A binding site made mostly of loops, with charged and nonpolar side chains close together, poses an awkward chemical problem: a binder has to cover the greasy surfaces without stripping water from charges that it leaves unpaired. The target here, a bacterial MOSC domain-containing protein, offered such a site to a 67-residue minibinder that faced it with two helices. All structures were generated by computer, and all effects on binding were predicted from them, not measured.

Target sequence: MTGTIEALWIKRAHRGVMDPVDSCALVAGKGIDGDANFGRSRRQVTVIEKEVFDRIRTRLPDAEPYMRRANVMVSGIRLKETRDHVLTLGGVRIRLHGETRPCERMDAQVPGLTQALDPDWSGGVYGVVLDDGEANVGDTARLEAPEAG

Starting binder: GPRPGETRAEFKRRFEATKAELIRDLARLEYIIKSGKLSERNLAMVKHTYVGYQRMYYPLIADYRAN

Structure prediction before any mutation:
């Protein structure tokens, strides 16, 4: 499954604003350089789908992807039930571990957004970085099932 | 207003914490906008974010004052 990196954000401080960036450095086993989770969390990279937000906006027109506070938004990639799949961002592999369940903090901005993101892994996924490298907005995103055996 | 079971003191603390976070976030967004380092696309996105956060401020104050 092949798609595109639509947006990148770095969380510079815990509970801080998500800084949009055009590129980010990824470090194997640690995450995104400059992100608050770098070297501190098994949630090294979080990823959301653009199409999820396109759908949600039909009922919640004020919903915006930045409100989810994810590191990466992709298009053309479906993240539902992708445990142990490998998401390649440009040339950097991310092993996906599970869904990132939404929390109620988003409802302060858009009432009902937390509930809207609850089903079908719509809150996105998290994973660990397998390679050092750089991801850029506009790069190819590729999702592959785990290697057989 | 206060949450179910929340005391007046607890409500005040939550209000002050929420307000402090919002002010910090607005200052960060303003810094990013003024940096001149964002692409045209990301600048538009951050400006939209900034407006969204500004719109949260006065309702937050009004809710506290009404309760």
């Amino acid at each position: 499954m092949t798609g595109t990196i639509e947006a990148l954000w770095i969380k510079r401080a815990h509970r801080g604003v998500m800084d949009p960036v055009d590129s980010c450095a990824l470090v194997a086993g640690k995450g995104i350089d400059g992100d608050a989770n770098f070297g501190r969390s098994r949630r090294q990279v979080t990823v959301i789908e653009k199409e999820v937000f396109d759908r949600i906006r039909t009922r919640l027109p004020d919903a915006e992807p930045y409100m989810r506070r994810a590191n990466v938004m992709v298009s053309g990639i479906r993240l539902k039930e992708t445990r142990d799949h490998v998401l390649t961002l440009g040339g950097v592999r991310i092993r996906l571990h599970g869904e990132t369940r939404p929390c109620e903090r988003m409802d302060a901005q858009v009432p009902g957004l937390t509930q809207a993101l609850d089903p079908d892994w719509s809150g996105g996924v998290y994973g660990v970085v397998l390679d050092d490298g750089e991801a850029n907005v506009g790069d190819t995103a590729r999702l592959e099932a785990p290697e057989a055996g | 207003g206060p949450r179910p079971g929340e005391t007046r003191a607890e409500f005040k603390r939550r209000f002050e914490a929420t307000k402090a976070e919002l002010i910090r976030d607005l200052a960060r967004l303003e810094y990013i906008i003024k940096s001149g380092k964002l692409s045209e696309r990301n600048l538009a996105m951050v400006k939209h974010t900034y407006v969204g956060y500004q719109r949260m401020y006065y309702p937050l104050i009004a809710d506290y004052r009404a309760n």

Each candidate was made from, and compared with, the best design up to that point, called the parent sequence. Mutations always refer to the binder.

The first candidate carried p.Ser39Arg, at a loop serine that hydrogen-bonded to target Asp22. The modeling suggested that the mutation loosened binding relative to the parent sequence. No reliable placement of the binder emerged, so its new contacts could not be read. Arginine might seem a natural partner for aspartate, but its length may have been a poor match for a gap that serine already spanned.

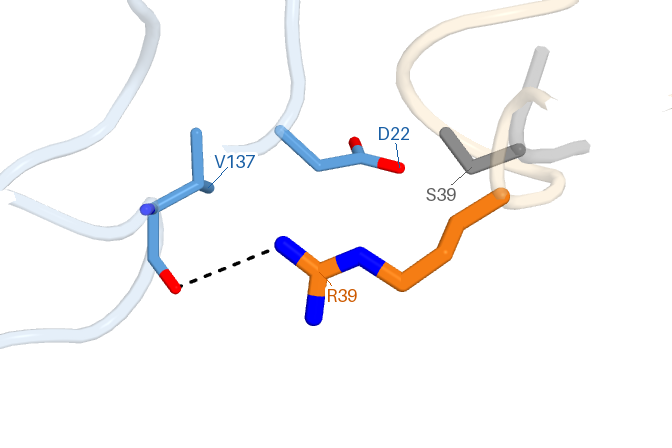
The p.Ser39Arg site beside target Asp22 and Val137, with the old side chain in gray, the new one in orange and target residues in blue. Throughout, dashed lines are the polar contacts of just the one model drawn; a bond that most other predictions lack is treated as absent in the text.

In the second helix, p.Tyr53Ile replaced a ring that rested against target Tyr66. After this mutation, the binder was predicted to bind more loosely. Its position on the target became uncertain, and one plausible reading was that a short, branched side chain could not reproduce the broad contact between two aromatic residues.

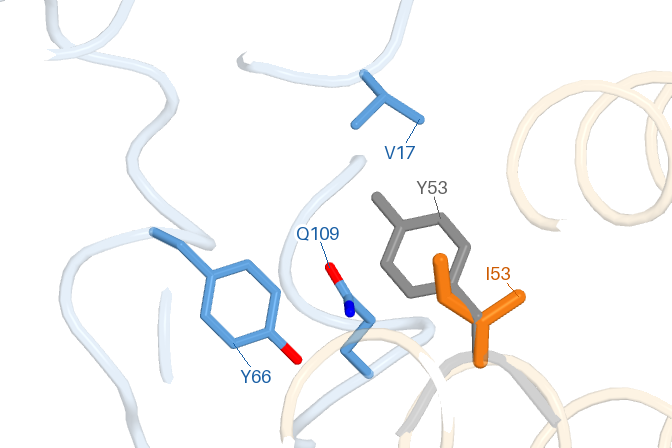
The p.Tyr53Ile variant laid onto the parent's pose, with target Val17, Tyr66 and Gln109.

In the first helix, p.Asp25Gln altered an aspartate lying against target Val17. The computed verdict was that binding worsened. The complex was too uncertain to reveal what the glutamine touched. The mutation both removed a negative charge and lengthened the side chain, and either could have mattered at a site rich in arginines.

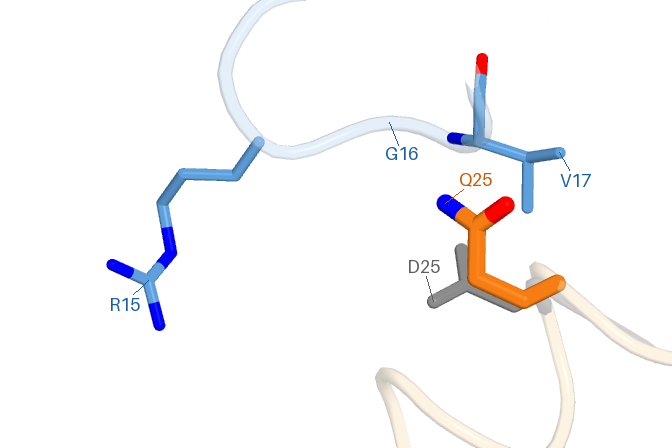
The p.Asp25Gln variant superimposed on the parent's pose, near target Arg15, Gly16 and Val17.

The mutation p.Arg24Tyr changed the neighboring residue, which hydrogen-bonded to the backbone of target Arg15. The prediction classified it as affinity-reducing. No dependable binding arrangement was found. Tyrosine can donate a hydrogen bond, but its rigid ring may have been unable to deliver one where the flexible arginine had.

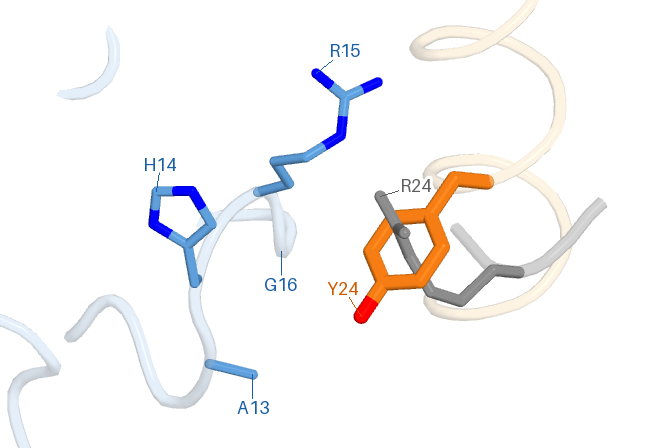
Binder p.Arg24Tyr with target Ala13, His14, Arg15 and Gly16.

With p.Arg24Trp, a different ring replaced the same arginine and its bond to the target Arg15 backbone. The computed annotation was affinity-reducing, and the placement again remained unresolved. Taken together, the two substitutions suggested that aromatic bulk was no substitute for arginine's reach, charge or hydrogen-bonding geometry.

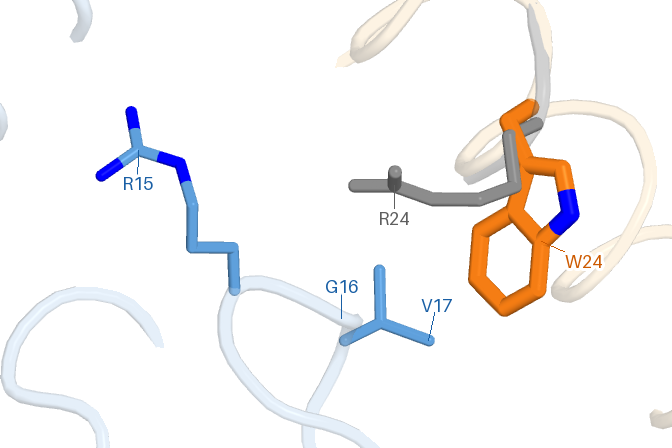
Binder p.Arg24Trp with target Arg15, Gly16 and Val17.

The next candidate combined p.Leu29Val and p.Thr49Trp. Binder Leu29 had leaned on target Val17, and binder Thr49 on target Tyr66. The predicted call was reduced binding, with no trustworthy complex to inspect. Valine may have fallen short, or tryptophan may have been too bulky, but a paired change could not distinguish these possibilities.

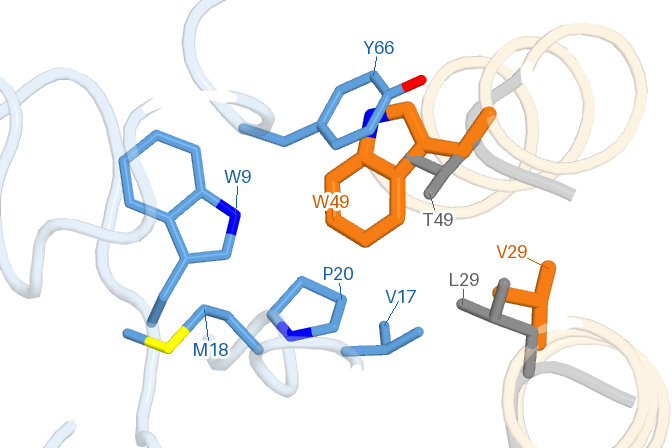
Binder p.Thr49Trp and p.Leu29Val among target Trp9, Val17, Met18, Pro20 and Tyr66.

Two arginines were exchanged in p.Arg28Pro with p.Arg41Leu. Binder Arg28 had touched target Val17 and formed a salt bridge with Asp19, although it also sat near the target's positive Arg12. Binder Arg41 had hydrogen-bonded to the backbone of target Glu6. The modeling suggested looser binding than for the parent sequence and gave no firm orientation. Proline lacks the backbone hydrogen that a helix needs and may have distorted the first helix, though losing either arginine's contacts could also have been responsible.

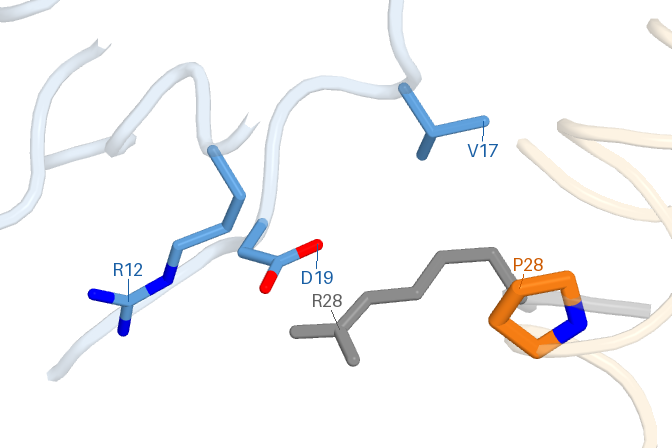
Binder p.Arg28Pro overlaid on the parent's pose, with target Arg12, Val17 and Asp19.

The mutation p.Ser39Tyr returned to the serine that hydrogen-bonded to target Asp22. After it, the binder was expected to bind more loosely, and it could not be placed with confidence. Tyrosine retained a hydroxyl but carried it much farther from the backbone. As with arginine, the likely difficulty was size.

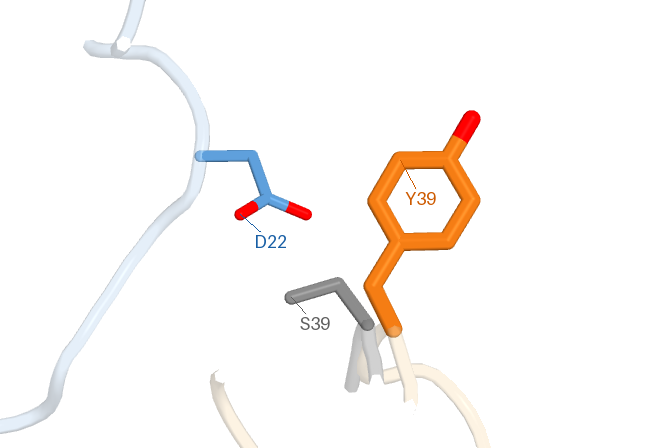
The p.Ser39Tyr variant laid onto the parent's pose beside target Asp22.

Still on the starting sequence, p.Thr49Met replaced the second-helix threonine that touched target Tyr66. The computed verdict was that binding improved greatly. Met49 kept that contact and also reached target Pro20. Its flexible, unbranched side chain probably filled the nonpolar space between the two rings, which threonine was too short to span and the rigid tryptophan tried earlier may not have fitted. Methionine also generally suits a helix better than threonine does. This candidate became the parent sequence.

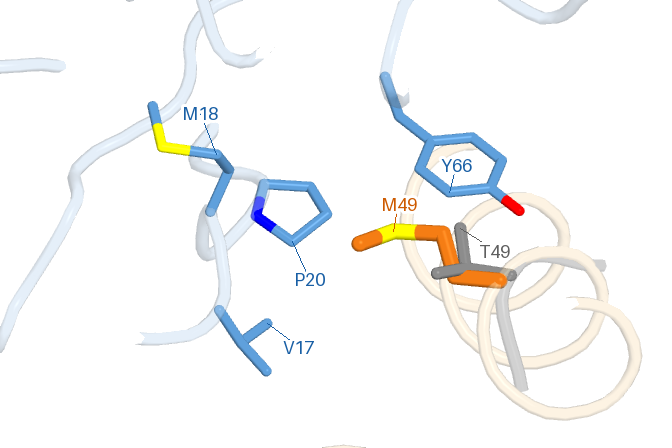
Binder p.Thr49Met with target Val17, Met18, Pro20 and Tyr66.

The following candidate paired p.Asp25Leu with p.Arg41Phe. In the new parent sequence, Asp25 touched target Val17 and formed a salt bridge with target Arg105, while Arg41 still bonded to the target Glu6 backbone. The prediction classified the pair as affinity-reducing. Leu25 lay against target Gly16 and Val17, and Phe41 only grazed Glu6. Two polar interactions had been traded for a little nonpolar contact, apparently a poor exchange, although neither mutation could be blamed alone.

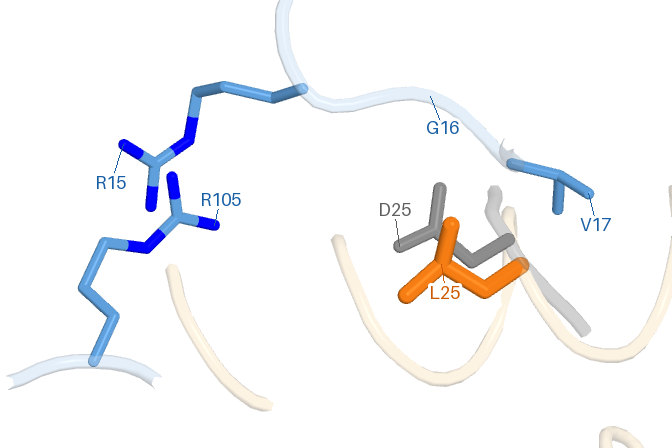
Binder p.Asp25Leu with target Arg15, Gly16, Val17 and Arg105.

Next came p.Ile32Leu with p.His48Lys. Binder Ile32 had rested on target Asp19, and binder His48 had both touched and hydrogen-bonded to target Glu64. The computed annotation was affinity-enhancing. Leu32 made only marginal contact with Asp19, whereas Lys48 lay along Glu64 and formed a salt bridge with it. Lysine is reliably positive near neutral pH, where histidine is mostly uncharged, so the new ion pair was a plausible explanation, though it was never tested alone. Both mutations joined Met49 in the parent sequence.

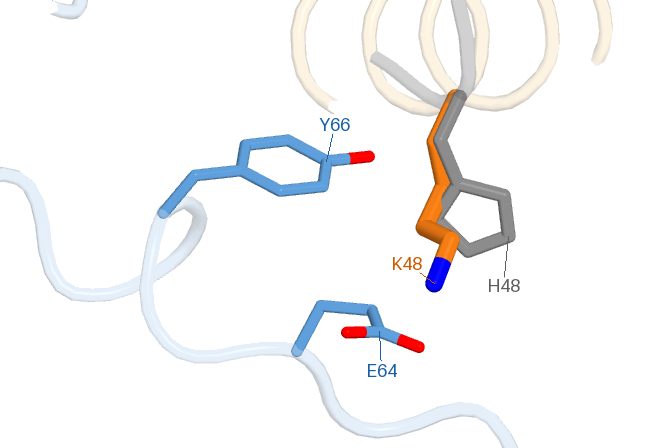
Binder p.His48Lys with target Glu64 and Tyr66.

The mutation p.Gly52Ala added a methyl group to a second-helix glycine that just brushed target Tyr66 and Gln109. The predicted call was reduced binding. Ala52 touched those residues no more firmly, and contacts disappeared elsewhere: binder Met49 with target Pro20, binder Tyr53 with target Tyr66, and binder Met56 with target Ala108. Alanine usually stabilizes a helix, but here even a methyl group may have held the helix away from the target.

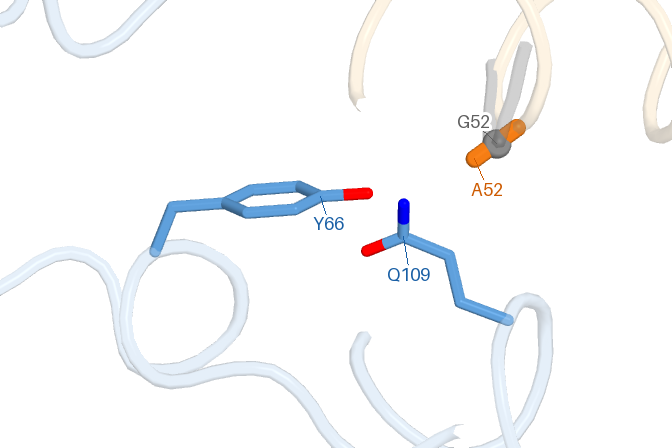
Binder p.Gly52Ala with target Tyr66 and Gln109.

One turn farther along, p.Met56Phe replaced a methionine nestled against Ala108 and Gln109 in a target helix. The modeled complex suggested that this loosened binding relative to the parent sequence. Phe56 retained the Ala108 contact but lost Gln109. A flat, stiff ring probably followed this surface less well than a pliable chain.

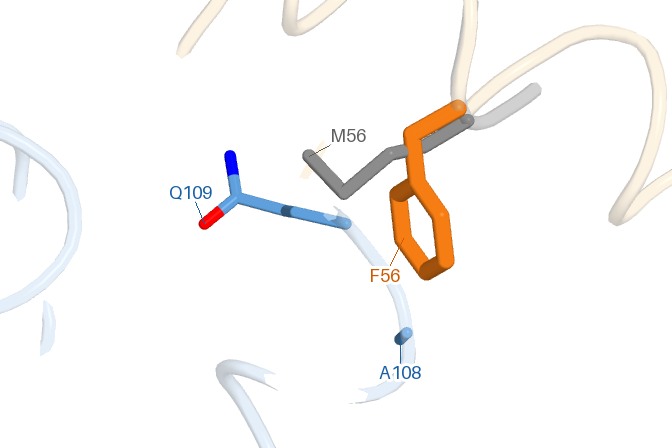
Binder p.Met56Phe with target Ala108 and Gln109.

Another candidate joined p.Ser39Asn to p.Asn42Met. Both original residues had hydrogen-bonded to target Asp22, and Asn42 had also touched target Pro20. After these mutations, the binder was predicted to bind more loosely. Asn39 preserved its hydrogen bond, while Met42 spread over target Pro20, Val21 and Asp22 without forming one. Covering a carboxylate while removing one of its partners was a likely cost, although a penalty from the larger residue at position 39 could not be excluded.

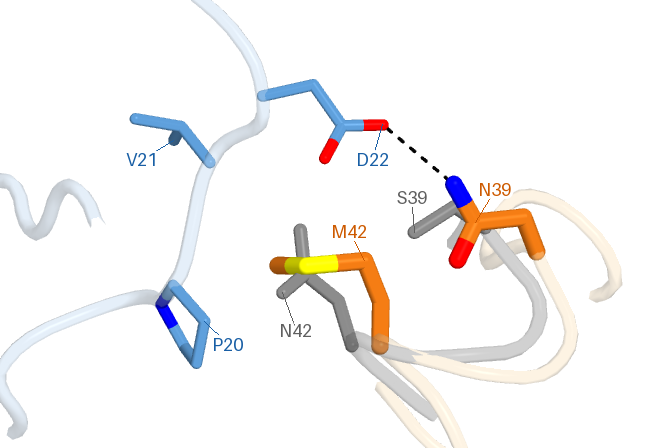
Binder p.Asn42Met and p.Ser39Asn with target Pro20, Val21 and Asp22.

The pair p.Ala17Arg and p.Tyr53Thr changed a first-helix alanine with no lasting target contact and the tyrosine that met target Tyr66. The computed verdict was that binding worsened. Binder Arg17 brought a positive charge close to target Arg15, Thr53 made no consistent contact, and binder Ser39 lost its bond to target Asp22. Charge repulsion and the missing ring could both have contributed, the latter in keeping with the earlier isoleucine result.

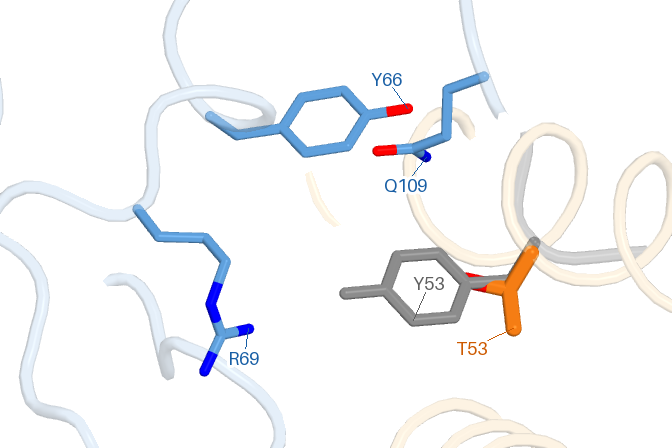
Binder p.Tyr53Thr with target Tyr66, Arg69 and Gln109.

In p.Leu32Val with p.Met45Gly, the residues replaced were a leucine that skimmed target Asp19 and a second-helix methionine that lay across target Trp9 and Pro20. The prediction classified this candidate as strongly affinity-reducing. Neither new residue maintained contact with the target. Glycine probably left a nonpolar patch uncovered and may have made the helix less stable, but its share of the loss could not be separated from that of valine.

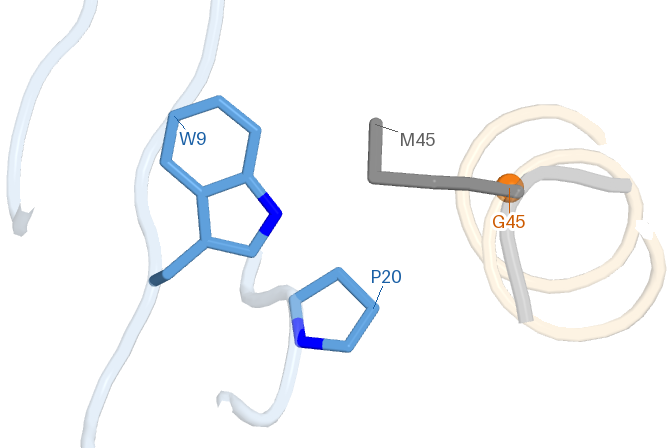
Binder p.Met45Gly with target Trp9 and Pro20.

The best design overall therefore carried p.Ile32Leu, p.His48Lys and p.Thr49Met. It ranked far above the start in predicted binding, and its interface was modeled with confidence.

Final binder: GPRPGETRAEFKRRFEATKAELIRDLARLEYLIKSGKLSERNLAMVKKMYVGYQRMYYPLIADYRAN

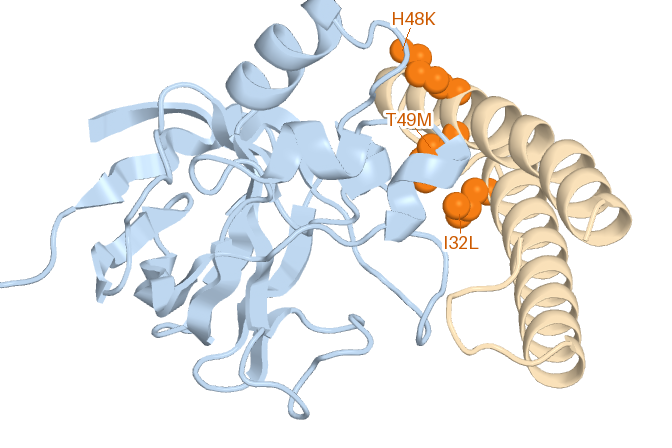
The whole final complex, with the target in pale blue, the binder in pale orange and side chains that differ from the start as orange spheres.

Against this target, the predictions favored a second helix with a closely fitted, largely nonpolar face. The clearest evidence was for methionine at binder position 49, spanning target Pro20 and Tyr66. Around it, the best design kept Met45 over target Trp9 and Pro20, an aromatic Tyr53 against target Tyr66, and a flexible Met56 on target Ala108 and Gln109, with Gly52 apparently allowing a close approach. On the first helix, Asp25, Arg28 and Leu29 gathered around target Val17.

The favored design also supplied partners for the target's polar groups. Binder Glu21, Arg28 and Lys48 formed salt bridges with target Arg15, Asp19 and Glu64, respectively. The compact donors Ser39 and Asn42 served target Asp22, while Arg24 and Arg41 reached the target backbone. Several of these were changed only in pairs, and Glu21 not at all, so their individual worth remained uncertain. The predictions disfavored bulky residues at 39, aromatic replacements at 24 and 56, even alanine at 52, and loss of the ring at 53 or the aspartate at 25. On the weaker evidence of paired mutations, they also argued against proline at 28, glycine at 45, a positive charge at 17, and trading polar partners for grease.